The binder covers a surface of excisionase made mostly of loops, with helical residues along its edge. Aromatic and aliphatic side chains lie beside a run of acidic ones, and a 93-residue minibinder lays its first and third helices across both. The structures and outcomes described here come from a computational model, so they are plausible predictions that no experiment has checked.

Target sequence: MPYAKITYVPVDESEKAEWCDKDHLIEVWQGLSKGTLTAWLTEMRERPEFKKGVLNPTHKIVFINKEIFKQFVEWKEATRYKSYKK

Starting binder sequence: SERERRRQMLLYNIMIANKFIRMARNMIREIDGGGADDDDDDDDGDDDDDAAAAAIKGNGEAARAARRRIRYKRYIRKFRRFKRRYERLLAAQ

Modelled complex:
């Protein structure tokens, strides 16, 4: 089943931190549900190119690298059409 | 040796706690508009932060930012408690 279309909505901030938490991602990525985000973070942890972008300082706290997450979303978009043509 | 291996493990955990504190302070700085001014509030009161966050009403950007700021300060307090625990264990070795 294709996932809902999710679009990054730029925030005009003069100094952006490299890392953020889950609630921040929900705020800036319109259409991103908590369920989808949790599944995507799990997928990111499973892939070498993205796993460094997800840190769990504790079991309840997750820090996510903003740029690596954006790259993950771009990778998901780029592979969506190709994977389902089989 | 076992003693040296344990010492290195404790030092590593202290370093990691410091890294997480720095990351959370950067997140607060983004909310405050890029100021580097981070008051070192050595505040161990968890309950007041939860009540303060619950008291912030609304879905506007200012309300969300205020709740986010309280959340990030709570992260810092948790990391400082972890750090102090490791420091005590290191000193006892």
């Amino acid at each position: 089943m294709p996932y809902a279309k999710i679009t990054y909505v730029p925030v005009d901030e003069s100094e952006k931190a490299e890392w953020c938490d889950k609630d921040h991602l929900i705020e800036v990525w319109q259409g991103l549900s908590k369920g989808t985000l949790t599944a995507w973070l799990t997928e990111m942890r499973e892939r070498p190119e993205f796993k460094k972008g997800v840190l769990n300082p504790t079991h309840k706290i997750v820090f996510i690298n903003k740029e690596i997450f954006k790259q993950f979303v771009e990778w998901k978009e780029a592979t969506r059409y190709k994977s389902y043509k089989k | 040796s076992e003693r040296e291996r344990r010492r290195q493990m404790l030092l590593y955990n202290i370093m990691i706690a410091n890294k997480f504190i720095r990351m959370a302070r950067n997140m607060i700085r983004e909310i405050d508009g890029g100021g580097a001014d981070d008051d070192d509030d050595d505040d161990d009161g968890d309950d007041d932060d939860d009540a303060a966050a619950a008291a912030i009403k609304g879905n506007g950007e200012a309300a969300r930012a205020a709740r986010r700021r309280i959340r990030y300060k709570r992260y810092i307090r948790k990391f400082r408690r972890f750090k102090r625990r490791y420091e005590r264990l290191l000193a006892a070795q």

On the target, W19, C20, P57, I61 and F63 form a nonpolar patch, while D21, D23 and E27 supply negative charge. Binder helix 1 reaches the patch and the nearby target residues K16, A17 and K66. Helix 3 runs from the acidic residues across the patch to target T58. Each variant carries a mutation in the binder and is compared with the current lead, the best design so far, which is initially the starting sequence.

## Variant 1: N26→A

Binder N26, in helix 1, only grazes target A17. With alanine in its place, the design is predicted to bind better, and it becomes the current lead. The light contact persists, so the interface offers no clear explanation. Alanine favors helices more than asparagine does, and may steady this stretch of the binder.

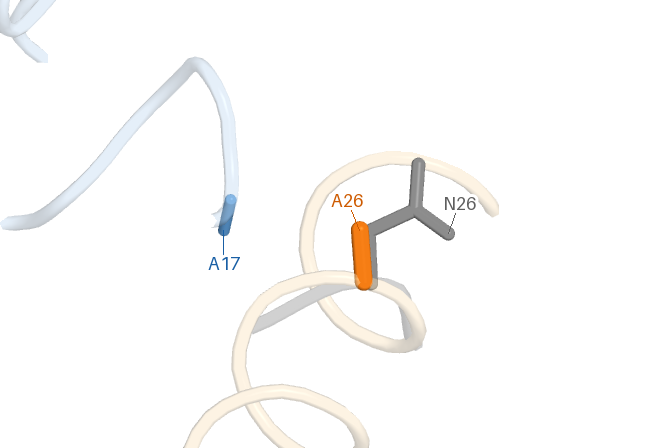
N26→A beside target A17, with the old side chain in gray, the new one in orange and target residues in blue. Throughout, dashed lines are the polar contacts of just the one model drawn; the description keeps to bonds found in a majority of the models.

## Variant 2: F79→N

In helix 3, binder F79 rests against target P57, I61 and F63. Asparagine here is predicted to destabilize the complex severely, and the mutation is dropped. The model can no longer place the binder reliably. A small polar amide is probably a poor substitute for a broad ring among these nonpolar neighbors.

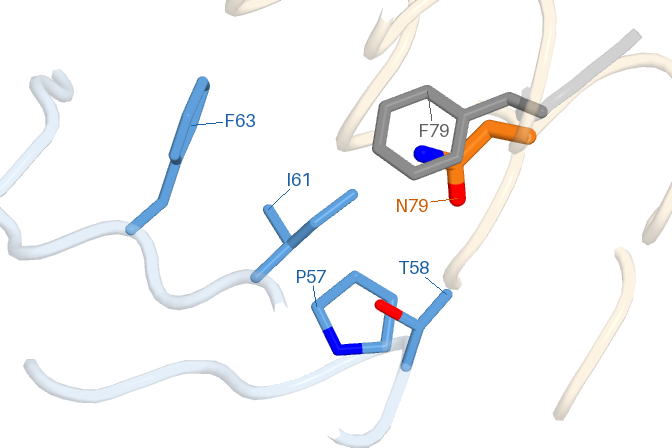
F79→N with target P57, T58, I61 and F63.

## Variant 3: M27→F

Binder M27 extends from helix 1 to target W19, C20 and F63. The phenylalanine variant is predicted to bind far worse and is set aside. No dependable binding arrangement emerges. Both residues are hydrophobic, so shape is the likely issue: methionine can bend into spaces that a rigid ring cannot.

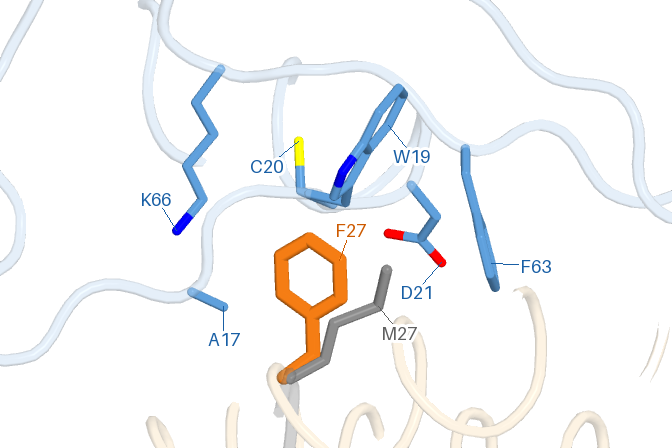
M27→F, laid onto the earlier design's pose, with target A17, W19, C20, D21, F63 and K66.

## Variant 4: E30→A

Binder E30, in helix 1, lies against target K16 and A17, hydrogen bonds to the backbone of that alanine and forms a salt bridge with target K66. Trimming it to alanine is expected to hurt, so glutamate stays. A30 only brushes target K16 and A17. Losing the carboxylate, and with it the polar interactions, probably accounts for the decline.

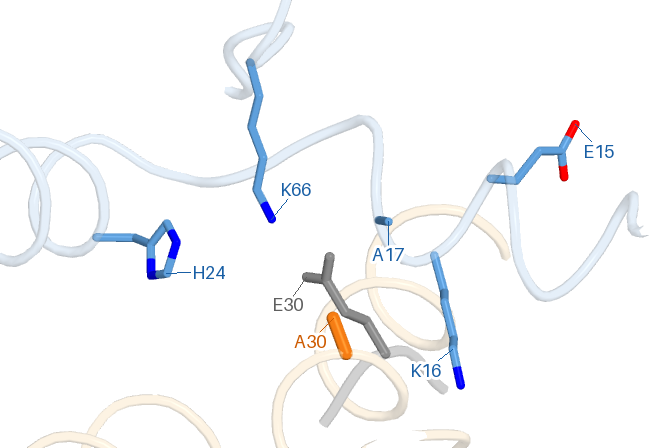
E30→A with target E15, K16, A17, H24 and K66.

## Variant 5: R64→A

Binder R64, in helix 3, leans on target E27. Alanine leaves predicted binding about the same and is not adopted. A64 scarcely reaches the glutamate, but binder R68 now settles against it. That neighboring arginine may make up for the lost contact.

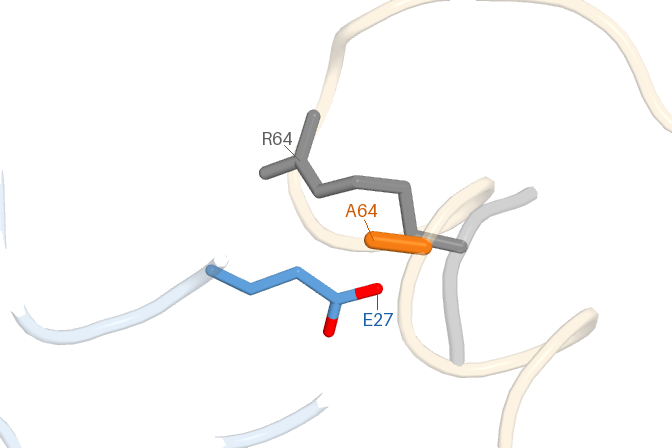
R64→A beside target E27.

## Variant 6: Y75→L

From helix 3, binder Y75 contacts target D21, I61 and F63 and donates a hydrogen bond to D21. A large loss of binding is predicted for leucine, and the current lead keeps tyrosine. The binder's placement becomes uncertain. Leucine is shorter and lacks both the ring and the hydroxyl, and this variant cannot tell us which loss matters more.

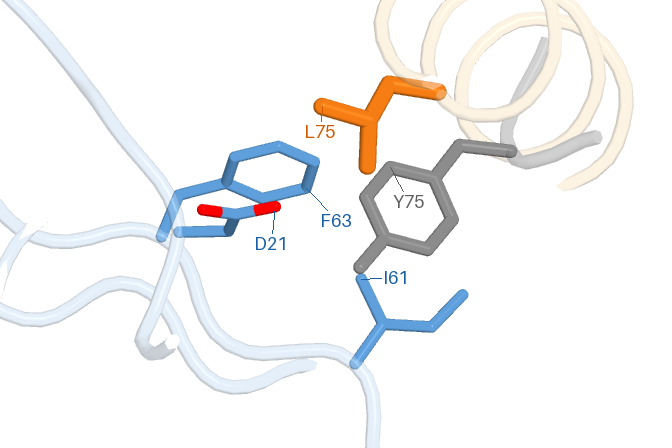
Y75→L with target D21, I61 and F63.

## Variant 7: F79→Y

This mutation adds a hydroxyl to binder F79, the ring that meets target P57, I61 and F63. It is predicted to destabilize the complex greatly and is discarded. Y79 touches the same residues, so the contacts alone do not explain the result. Taken with the asparagine variant, it suggests that this site tolerates polar groups poorly, even on a ring.

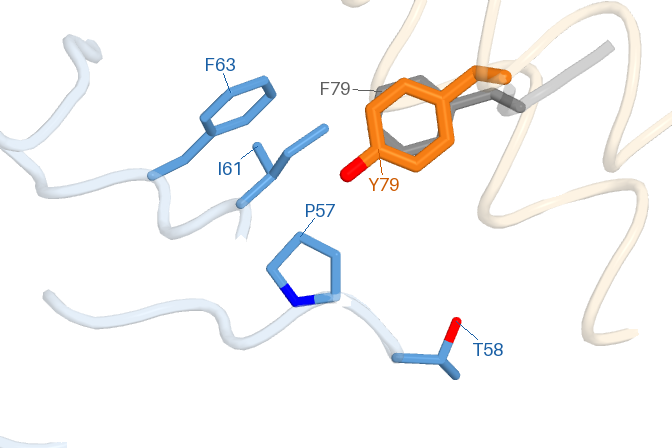
F79→Y with target P57, T58, I61 and F63.

## Variant 8: Y72→N

Binder Y72, in helix 3, sits against target D21 and hydrogen bonds to it. With asparagine, the design is predicted to bind much worse, leaving the current lead unchanged. The model finds no convincing way to dock it. Asparagine can also donate hydrogen bonds, but it probably lacks the reach and contact surface of tyrosine.

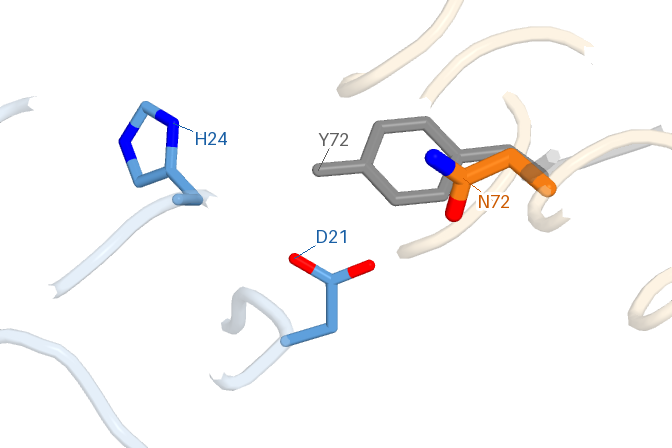
Y72→N with target D21 and H24.

## Variant 9: F20→H

The ring of binder F20, in helix 1, lies against target P57 and F63. Histidine is expected to hurt badly and is not kept. The complex has no well-defined modelled arrangement. Although histidine is aromatic, its smaller, more polar ring is likely a poor cover for this hydrophobic surface.

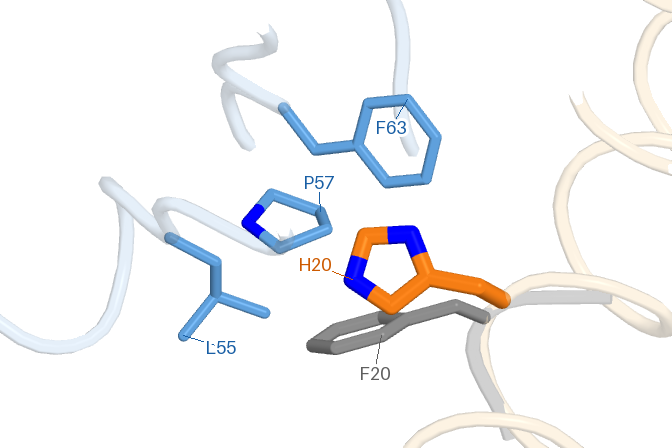
F20→H, laid onto the earlier design's pose, with target L55, P57 and F63.

## Variant 10: E30→F

Phenylalanine now replaces binder E30, which touches target K16 and A17 and pairs with K66. This variant is predicted to bind far worse, so E30 remains. The binder's position on the target is no longer clear. Like alanine, phenylalanine cannot make the salt bridge or the side-chain hydrogen bond, and its bulk may explain the larger penalty.

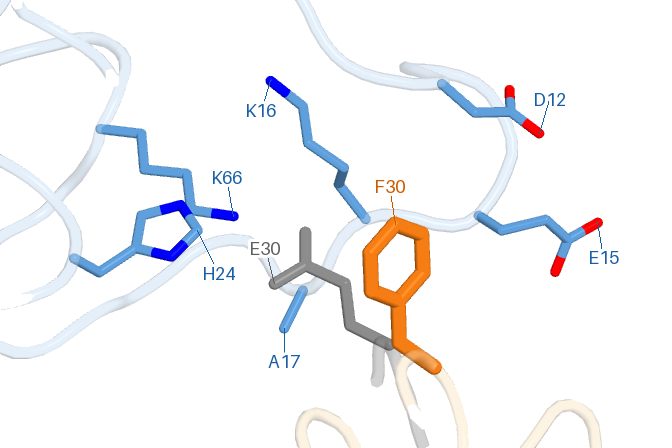
E30→F with target D12, E15, K16, A17, H24 and K66.

## Variant 11: A17→N

The binder's own A17, in helix 1, has no consistent contact with the target. Asparagine here is predicted to stabilize the complex, and the variant becomes the current lead, carrying N26→A with it. N17 makes no lasting contact either, so the interface does not explain the gain. An indirect effect through the binder's own structure is possible.

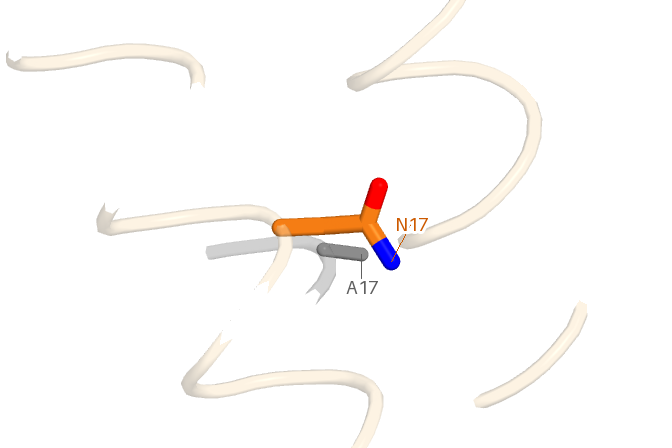
A17→N in the binder, with no target residue close enough to be drawn.

## Variant 12: F82→M

Binder F82, farther along helix 3, rests on target T58. Methionine is expected neither to help nor to hurt, and phenylalanine is retained. M82 only skims the threonine. Since loosening this contact costs so little, it probably plays a peripheral role.

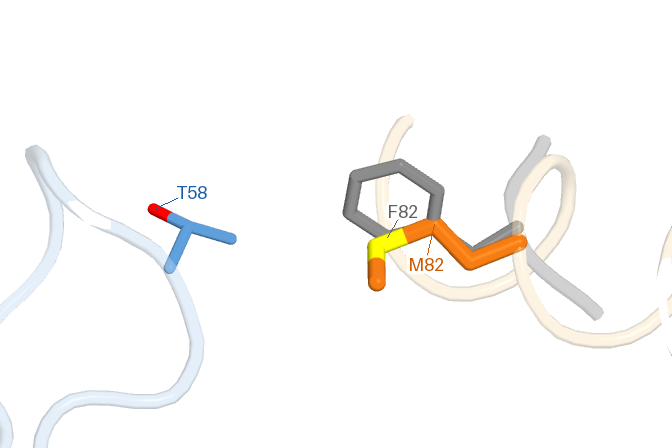
F82→M beside target T58.

## Variant 13: K78→L

In the current lead, binder K78 of helix 3 makes glancing contact with target T58 and I61. Predicted binding is essentially unchanged with leucine, which is not carried forward. L78 touches the same residues just as lightly. A hydrophobic side chain seems to gain little when it buries so little of the target.

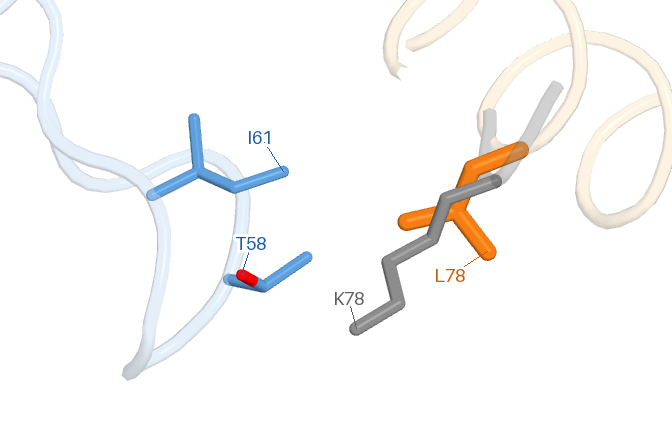
K78→L with target T58 and I61.

## Variant 14: R71→K

Binder R71, in helix 3, forms salt bridges with target D21 and D23 and lies against the latter. The lysine variant is predicted to bind better and takes over as the current lead.

K71 keeps the salt bridges, though not the close packing against D23, and its neighbors adjust. Binder R64 gains a salt bridge with target E27, and binder R68 shifts from target H24 to D23. Binder Y75 loses its contact and hydrogen bond with target D21. The slimmer lysine may let the basic side chains fit the acidic surface better. The result also suggests that the Y75 hydrogen bond is dispensable.

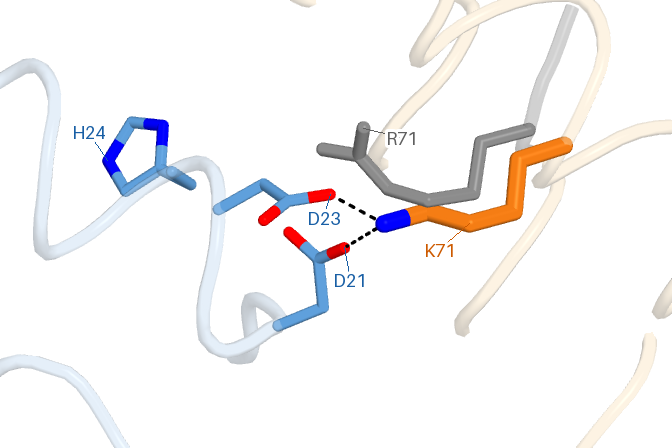
R71→K with target D21, D23 and H24.

## Variant 15: F20→Y

Binder F20, against target P57 and F63, now receives a hydroxyl. The model predicts no real change in binding, and the current lead keeps phenylalanine. Y20 stays on target P57 but loses contact with F63. Set beside the histidine result, this suggests that the position needs a six-membered ring but can accommodate a polar tip.

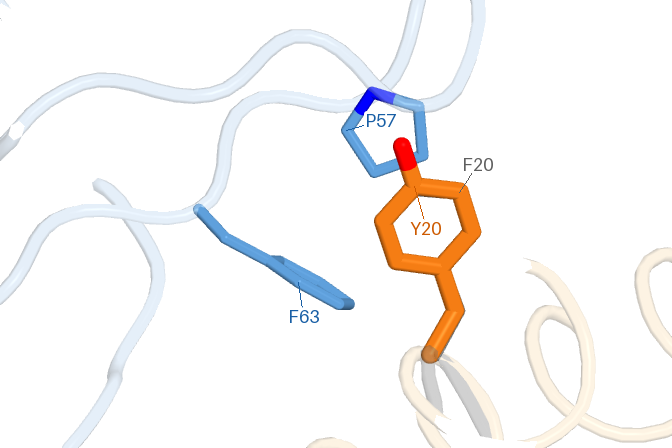
F20→Y with target P57 and F63.

## Variant 16: A24→I

Binder A24, in helix 1, just reaches target F63. Isoleucine is predicted to destabilize the complex and is rejected. I24 does press against F63, but binder M27, Y75 and F79 all lose their contact with that ring, while binder R68 regains target H24. The branched side chain probably acts as a wedge, making its own contact at the expense of its neighbors.

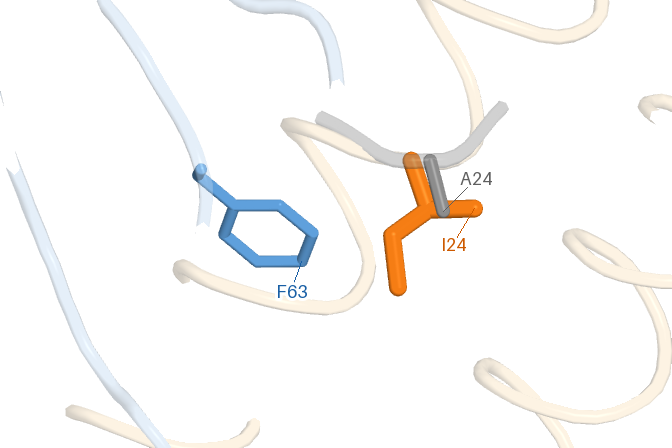
A24→I beside target F63.

## Variant 17: E30→A

This mutation returns in a current lead that now includes N17 and K71. Here binder E30 contacts target A17, hydrogen bonds to its backbone and pairs with target K66. Once again alanine is expected to hurt, and glutamate stays. A30 only grazes target K16 and A17. Elsewhere, binder F20 loses target F63 and binder R68 picks up target H24. The repeated outcome supports the idea that the carboxylate helps anchor helix 1.

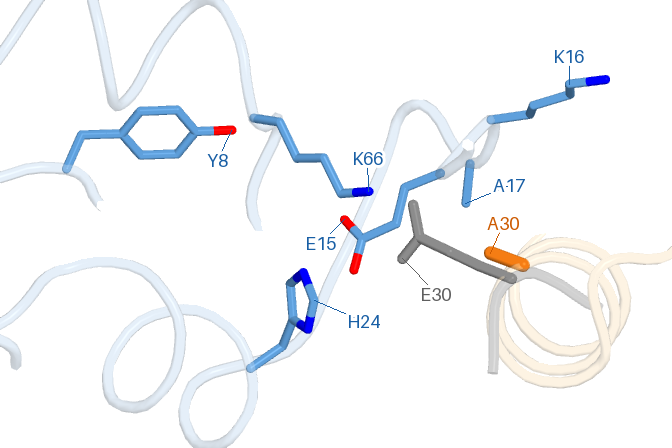
E30→A with target Y8, E15, K16, A17, H24 and K66.

## Variant 18: A26→S

Binder A26 by now sits snugly against target A17. Serine makes no appreciable difference to predicted binding, so alanine is kept. S26 preserves the contact. Since serine favors helices less than alanine does, small size may explain the earlier gain over asparagine better than helix preference alone.

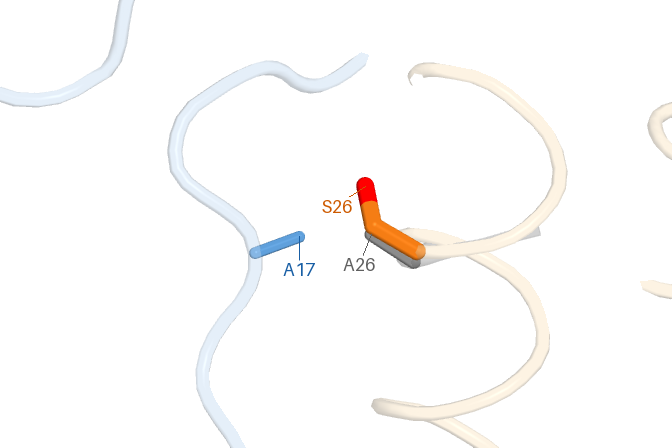
A26→S beside target A17.

## What the target wants from a binder

The best design is variant 14, which combines A17→N, N26→A and R71→K. It is predicted to bind far better than the starting design, and its interface is modelled with confidence.

Final binder sequence: SERERRRQMLLYNIMINNKFIRMARAMIREIDGGGADDDDDDDDGDDDDDAAAAAIKGNGEAARAARRRIKYKRYIRKFRRFKRRYERLLAAQ

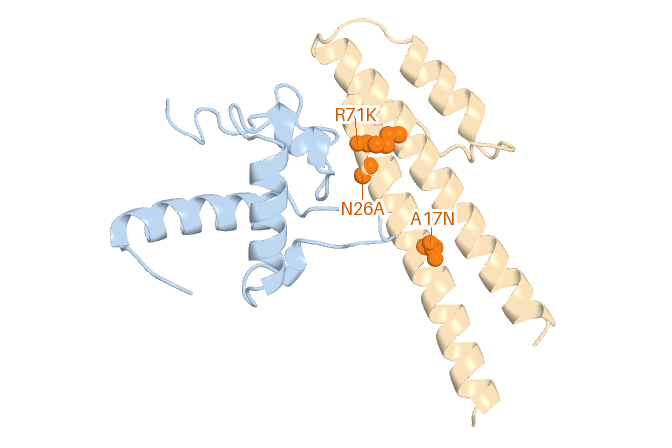
The whole final complex, with the target in pale blue, the binder in pale orange and the side chains that differ from the start as orange spheres.

The predictions favor a closely fitted hydrophobic cluster around target F63 and its neighbors W19, C20, P57 and I61. On the binder, that means flexible methionine at 27, tyrosine at 75, phenylalanine at 79, and phenylalanine or tyrosine at 20. Binder M23 also belongs to this cluster but is never varied. Small residues suit the positions nearby: alanine at 24, and alanine or serine at 26.

Around the cluster, the predictions favor complementary polar groups. Binder E30 pairs with target K66 and the backbone of target A17, and binder Y72 hydrogen bonds to target D21. Lysine is preferred to arginine at binder position 71, facing target D21 and D23, with binder R68 and R64 meeting target E27. Binder positions 64, 78 and 82 tolerate the substitutions tried, and asparagine is favored over alanine at 17 for reasons the contacts do not reveal.

The changes to avoid, according to the model, are polar groups at binder position 79, histidine at 20, a rigid ring at 27, added bulk at 24, smaller replacements for the tyrosines at 72 and 75, and loss of the carboxylate at 30.